The target is a SET domain-containing protein from Adineta steineri.

Target sequence: MHHRILMLIHYTCFFLLSCTDCKDNNNISSNVKFGYKSVYIRDAQGLGVFARRFIESRSYFGPYGGDKRNTHLIEEASDYSWQVPDKSGNIMYYIDGGEPNKSNWLRFVNCPNTVSQENLISFVYHGDIFYLAIRNITVGEELLVYYGHNYAKKLGVDTTQFR

Starting minibinder sequence: MTKEELKIYKEYLKEAIKLIKELIKKGEKDVLLIPKYSMMGGYPEFYVYMVSKEKLLRASGDTDIEALEKMIEKLKEELKK

Co-folded model of the target and the binder:
Amino acid sequence: MHHRILMLIHYTCFFLLSCTDCKDNNNISSNVKFGYKSVYIRDAQGLGVFARRFIESRSYFGPYGGDKRNTHLIEEASDYSWQVPDKSGNIMYYIDGGEPNKSNWLRFVNCPNTVSQENLISFVYHGDIFYLAIRNITVGEELLVYYGHNYAKKLGVDTTQFR
Amino acid sequence: MTKEELKIYKEYLKEAIKLIKELIKKGEKDVLLIPKYSMMGGYPEFYVYMVSKEKLLRASGDTDIEALEKMIEKLKEELKK
Repeated sequence: MHHRILMLIHYTCFFLLSCTDCKDNNNISSNVKFGYKSVYIRDAQGLGVFARRFIESRSYFGPYGGDKRNTHLIEEASDYSWQVPDKSGNIMYYIDGGEPNKSNWLRFVNCPNTVSQENLISFVYHGDIFYLAIRNITVGEELLVYYGHNYAKKLGVDTTQFR
Repeated sequence: MTKEELKIYKEYLKEAIKLIKELIKKGEKDVLLIPKYSMMGGYPEFYVYMVSKEKLLRASGDTDIEALEKMIEKLKEELKK
């Protein structure tokens, strides 16, 4: 049975287009969500997040925990910050996960070195950052989300593969 | 974006959605159109994720309009397959 859902969430933030005959699926937080029980943290060469159980593609995680901070304070942003744009592409605020008390396990998700390692992408939904699985992730695989050109470049990642 | 650029962006977005609907008609179950925004900033990007194929199309540009324009081209090529 095929499901078709076309959900238009926002012009500039995110489209979740899914197939459903009868149901409105536009509340991403309530329908397809994996929490911390699907993952574990391991200290290998720094902390990383790994799959505790099978995670199918299209699964999502979030919201990214942190302080929502005004963009005029961007020079004070930790390395755990995501910028959140408005409809016009201007940055409304950033979500700073630098404070452990105000962050969650998503802050430990690392950036891939190659596109073949990438298994998550980030997206904005209702002003928050979520991660989406773009392939099946098997038990023991590390969760890896591309941080974007500027920060991945700072980490020494060859960003040309992610263009 | 200026008011004029936003109008162009919206028209291109409508075109991308139209092409995605054509992919769905050809048998894709779920297709995600995702404007990508980066940790600490970056280039404007768009993703189209075709769930049943587990295939990600990505496009980037100097502006949101350019990135979306490149995505439209990739969607048209995908429809030819």

All structures and binding outcomes here are computed predictions, not measurements.

## Step 1: K25->L

Binder K25, in the first helix, has no steady target contact. Is predicted binding up, down or flat after K25->L?

Prediction: Flat. L25 finds no partner either, though binder Y37 gains contact with target G89. The starting design remains the template, the best design so far, on which each edit is made.

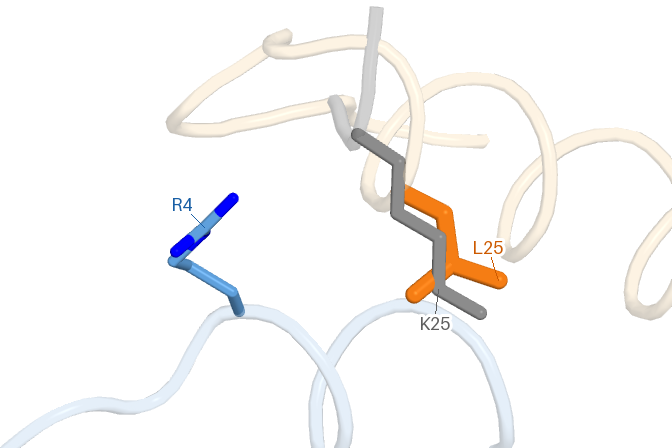
K25->L near target R4, with the old side chain gray, the new one orange and target residues blue. In every panel, a dashed line is a polar contact in that particular model; the discussion ignores those that don't recur across predictions.

## Step 2: P35->M

Binder P35, in the first strand, has no lasting contact with the target. Would P35->M be expected to raise or lower binding?

Prediction: Neither, most likely, so the template stays. M35 cannot be placed reliably, leaving no contacts to interpret.

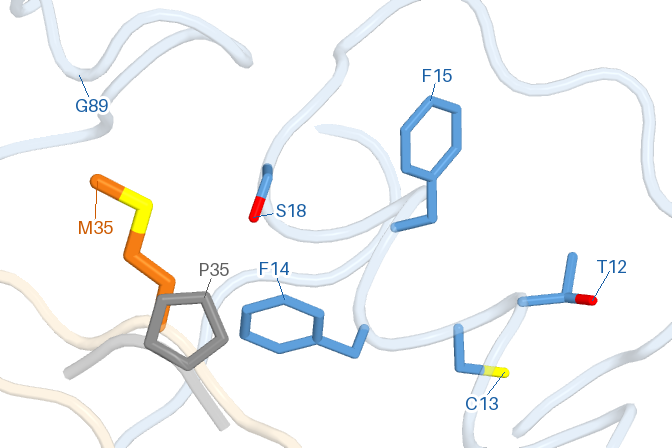
P35->M near target C13, F14 and F15.

## Step 3: Y9->Q and V51->Q

Binder Y9, in the first helix, lacks a steady partner, while loop residue V51 rests against target R58. After Y9->Q and V51->Q, does the modelled binder attach better?

Prediction: No, about as before, and neither edit is kept. Q9 stays unengaged, while Q51 hydrogen-bonds to target S57 and R58. These bonds may only repay the cost of displacing water.

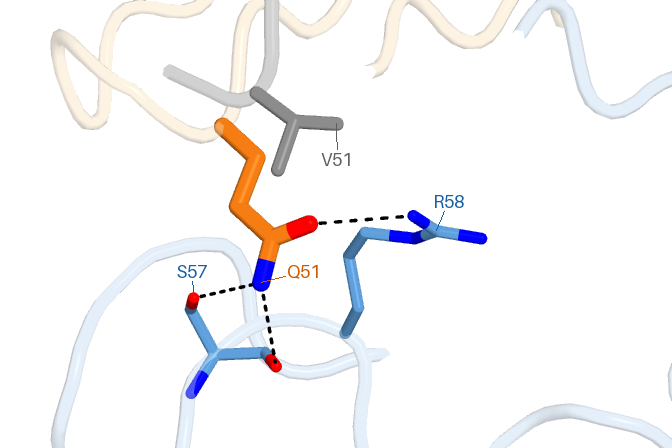
V51->Q beside target S57 and R58.

## Step 4: K25->E

K25->E reverses the charge at this unengaged binder helix position. Does the variant lose predicted affinity?

Prediction: No, affinity is preserved, and the template stands. E25 only grazes target M1. With leucine also tolerated, this position probably contributes little.

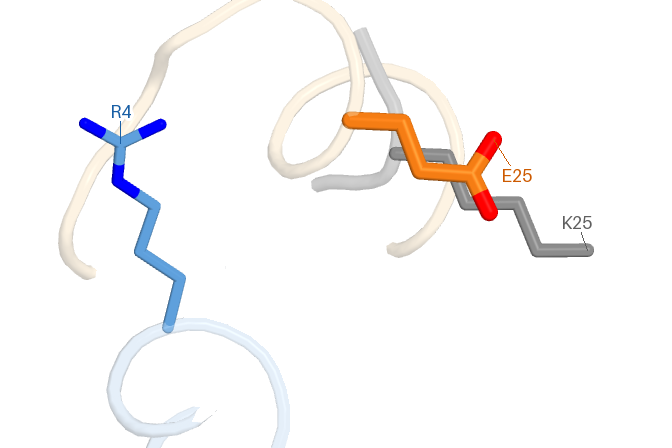
K25->E near target R4.

## Step 5: P35->L

P35->L gives the binder's first strand a leucine in place of a proline with no steady partner. Is computed binding up, down or flat?

Prediction: Flat. L35 reaches target T12, apparently to little effect, and P35 stays.

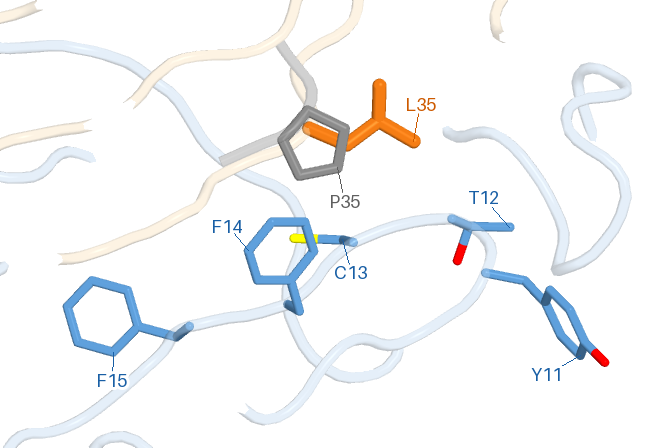
P35->L near target T12, C13 and F15.

## Step 6: L13->V

Binder L13, in the first helix, makes no consistent target contact. Should L13->V raise or lower predicted binding?

Prediction: Neither, so the template is unchanged. V13 brushes target I9, and binder I17 meets target M7, but these contacts seem to add little.

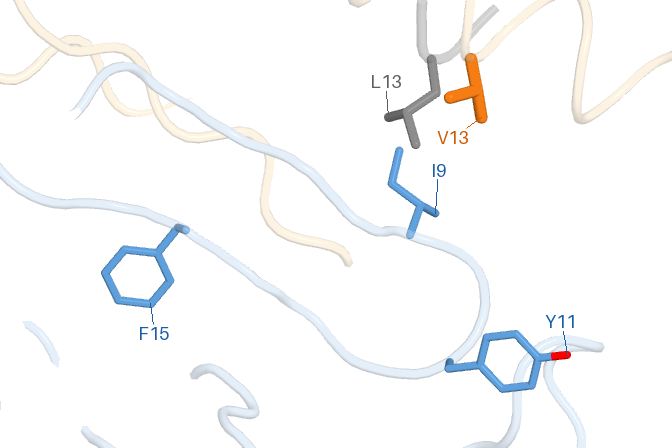
L13->V near target I9, Y11 and F15.

## Step 7: S38->L and R58->F

Binder loop residue S38 touches target G148. Binder R58, in the third strand, forms a salt bridge with target E118, hydrogen-bonds to the F162 backbone and lies against F162 and R163. Is the binder expected to attach better after S38->L and R58->F?

Prediction: No, less well, and both edits are dropped. The variant has no reliable pose. Phenylalanine cannot form the salt bridge, a plausible cause, though L38 may share responsibility.

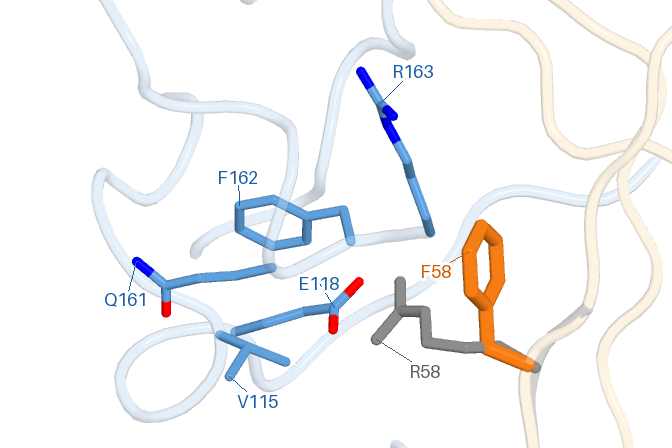
R58->F, laid onto the template's pose, near target E118, F162 and R163.

## Step 8: R58->D

R58->D alone makes the binder's partner for target E118 and F162 short and acidic. Is predicted affinity lost?

Prediction: Yes, so R58 stays. The placement of D58 is uncertain, but it would probably repel E118 and cannot donate arginine's hydrogen bond.

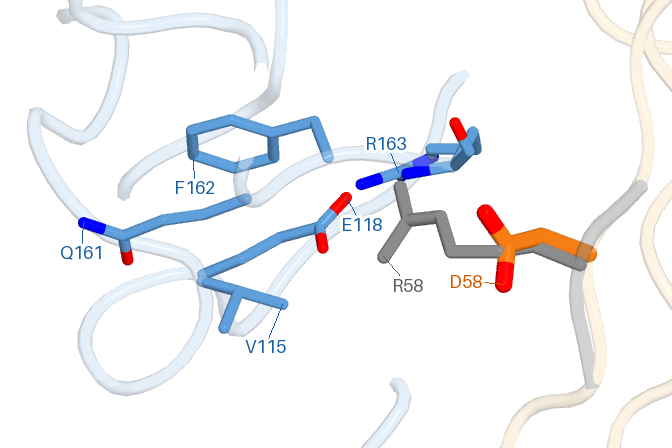
R58->D near target E118, F162 and R163.

## Step 9: Y47->F

Binder Y47, in the second strand, leans on target I121. Is predicted binding up, down or flat when Y47->F removes its hydroxyl?

Prediction: Up, and F47 enters the template. The ring still meets I121, but the pose shifts and binder M39 gains a backbone hydrogen bond with target Q83. A plain ring may suit this nonpolar contact because it has no hydroxyl to pull out of water.

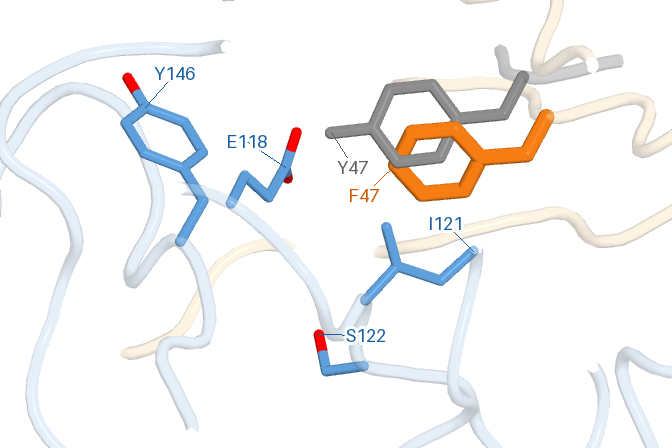
Y47->F near target I121, S122 and Y146.

## Step 10: I20->L and V51->I

Binder I20, in the first helix, has no steady partner, and loop residue V51 touches target R58. Would I20->L with V51->I be expected to raise or lower binding?

Prediction: Lower it, most likely, so neither is kept. With no dependable pose, contacts cannot explain the loss or assign it to either edit.

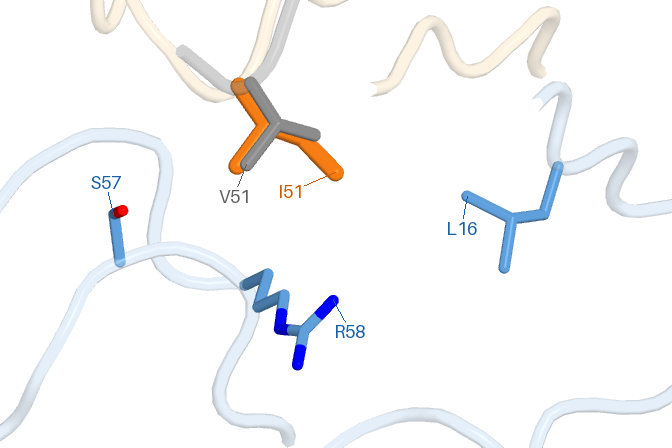
V51->I near target L16, S57 and R58.

## Step 11: K36->E and R58->K

Binder K36, in the first strand, lies against target S122, while binder R58 holds E118 and F162. After K36->E and R58->K, does the modelled binder attach better?

Prediction: No, far less well, and the template stands. The pose is uncertain. Lysine may fail to reproduce arginine's hydrogen bonds, and the charge reversal at position 36 may also hurt, but the effects cannot be separated.

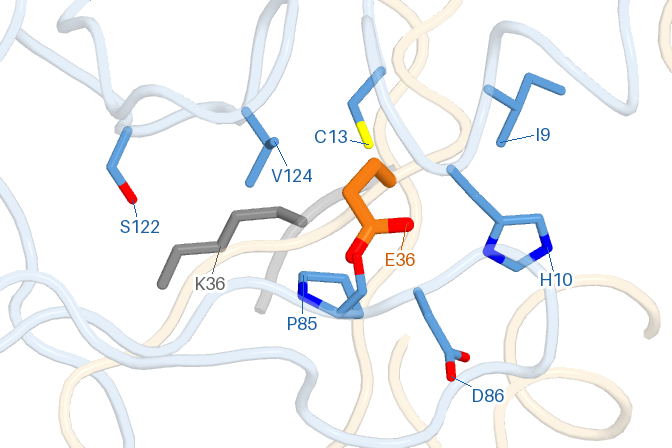
K36->E, laid onto the template's pose, near target D86, S122 and V124.

## Step 12: D30->N

Binder D30, in the first strand, forms a salt bridge with the target's R58. Does D30->N cost predicted affinity?

Prediction: Yes, so D30 stays. N30 only skims that arginine. Binder M1 also loses its backbone bond to target S88, and binder I34 leaves target F123. Since asparagine is similar in size, the missing charge is the likely cause.

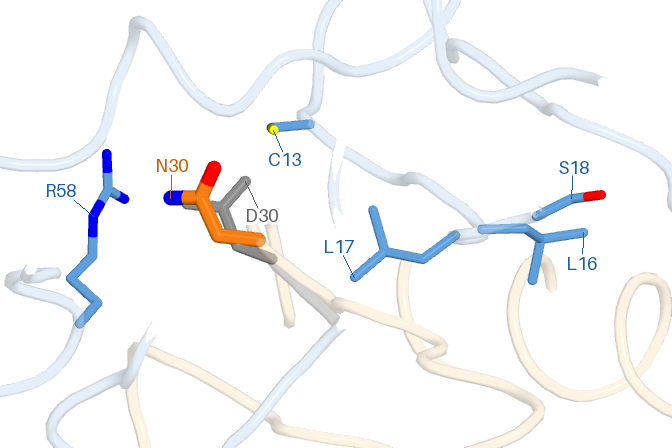
D30->N near target S18 and R58.

## Step 13: M39->W

Binder loop residue M39 touches target W82 and bonds backbone to backbone with Q83. Is computed binding up, down or flat after M39->W?

Prediction: Flat, and M39 is retained. W39 spreads across target D79 through W82, Y147 and Y151, and its backbone bond moves to Y147. The broader contact may simply trade one workable arrangement for another.

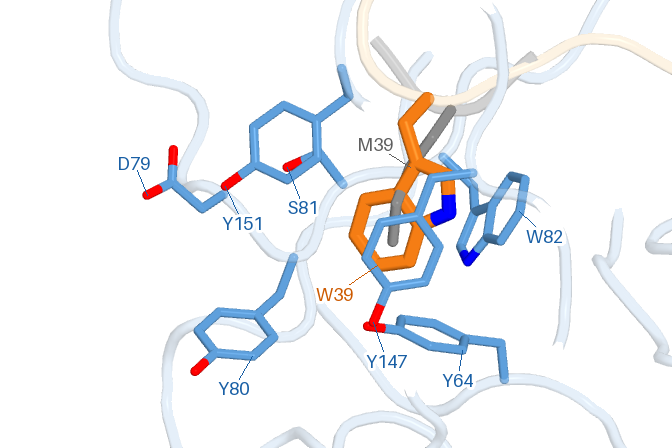
M39->W near target Y80, W82, Y147 and Y151.

## Step 14: I17->G

Binder I17, in the first helix, lightly contacts target I5. Should I17->G raise or lower predicted binding?

Prediction: Lower it, most likely, so I17 stays. No reliable pose emerges. Glycine may destabilize the helix, which could matter more than losing so faint a contact.

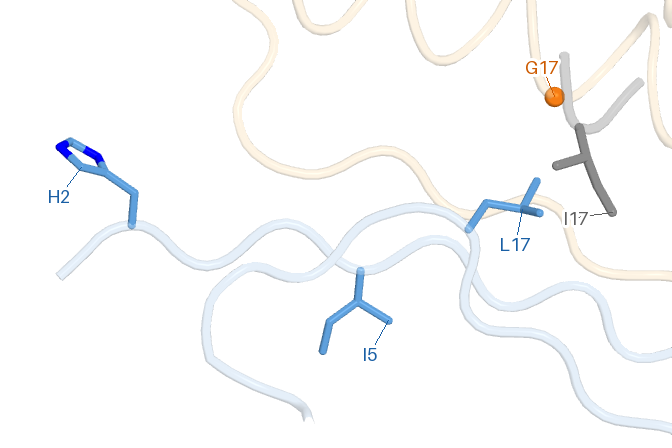
I17->G near target H2, I5 and L17.

## Step 15: M40->N

Binder loop residue M40 rests on target S81. Is the binder expected to attach better after M40->N?

Prediction: Yes, far better, and N40 joins the template. In a shifted pose, it nestles against target W82, Y147 and G148 and hydrogen-bonds to the Y147 backbone. Binder M1, L6 and D30 gain contacts with target N90, S88 and S18 respectively, while binder I34 leaves F123. The short amide probably suits the exposed backbone and lets the binder settle differently.

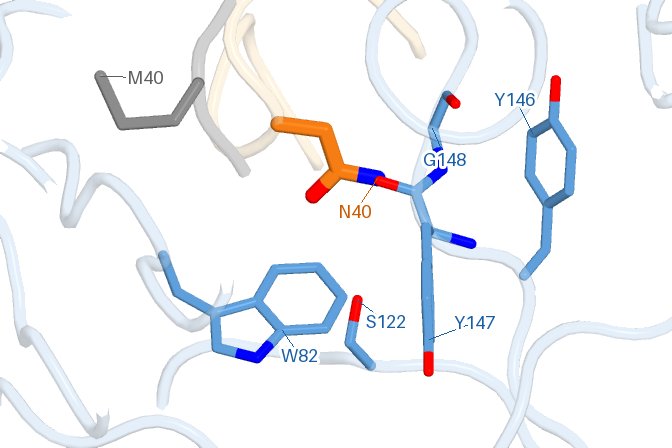
M40->N near target W82, Y147 and G148, with the old binder laid onto the new pose.

## Step 16: F47->Y

F47->Y restores the hydroxyl on the binder ring touching target I121, now with N40 present. Does the variant lose predicted affinity?

Prediction: Yes, a great deal, so F47 stays. Y47 still touches I121, but binder M1 and L6 lose their hold on the target's S88 to N90 loop. New contacts from binder Y9 and E54 to target I9 and N136 apparently do not compensate. As in step 9, the hydroxyl seems unfavorable, perhaps because it alters how the binder sits.

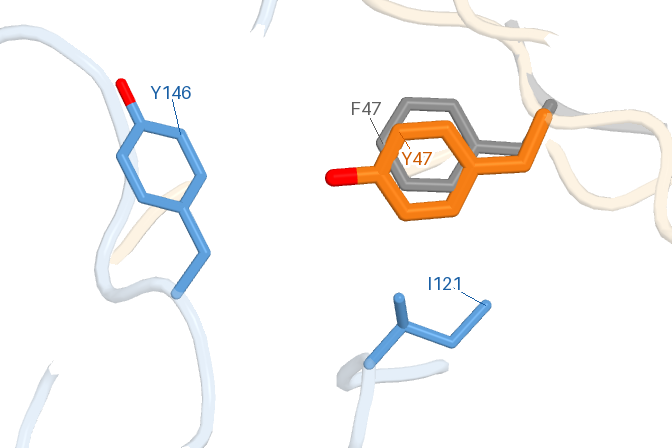
F47->Y near target I121 and Y146.

## Step 17: I20->V and L32->M

Binder I20, in the first helix, now touches target L17, and L32, in the first strand, meets target F14 and L16. Is predicted binding up, down or flat after I20->V and L32->M?

Prediction: Up, and both edits are kept. V20 stays against L17, while M32 keeps F14 and exchanges L16 for L132. Binder K21 gains target L17, and binder Y49 gains L132. The nonpolar surfaces may fit better, though neither edit can be credited alone.

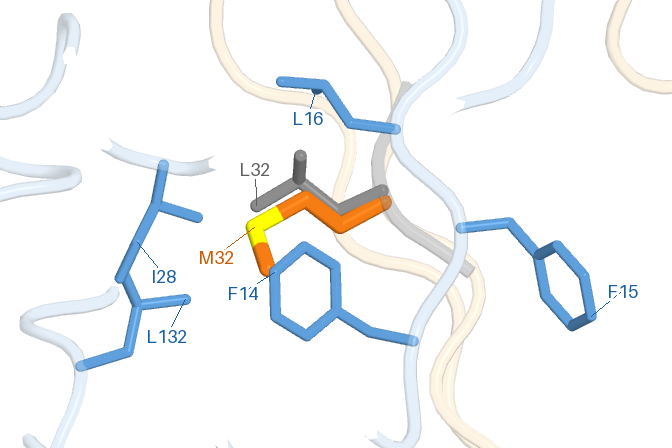
L32->M near target F14, L16 and L132.

## What the predictions favor

The best design carries I20->V, L32->M, M40->N and Y47->F, and is predicted to bind far better than the start.

Final sequence: MTKEELKIYKEYLKEAIKLVKELIKKGEKDVMLIPKYSMNGGYPEFFVYMVSKEKLLRASGDTDIEALEKMIEKLKEELKK

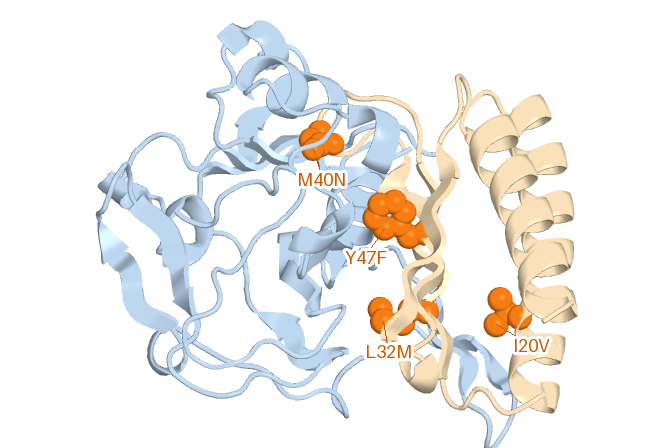
The whole final complex, target pale blue and binder pale orange, with side chains that differ from the start as orange spheres.

In this model, binder V31 and L33 pair backbones with target L17 and F15, while binder Y49 and L56 cover target I134. The predictions favor two salt bridges: binder D30 with target R58, and binder R58 with target E118. They also favor phenylalanine at binder position 47 against target I121, and a short amide at 40 beside target W82, Y147 and G148. Nonpolar V20 and M32 are supported as a pair.

The predictions argue against neutralizing binder D30, replacing its R58, adding a hydroxyl at 47 or putting glycine at helix position 17. Positions 25 and 35 tolerate the edits tried, and extra contact from a bulky ring at 39 brings no expected gain.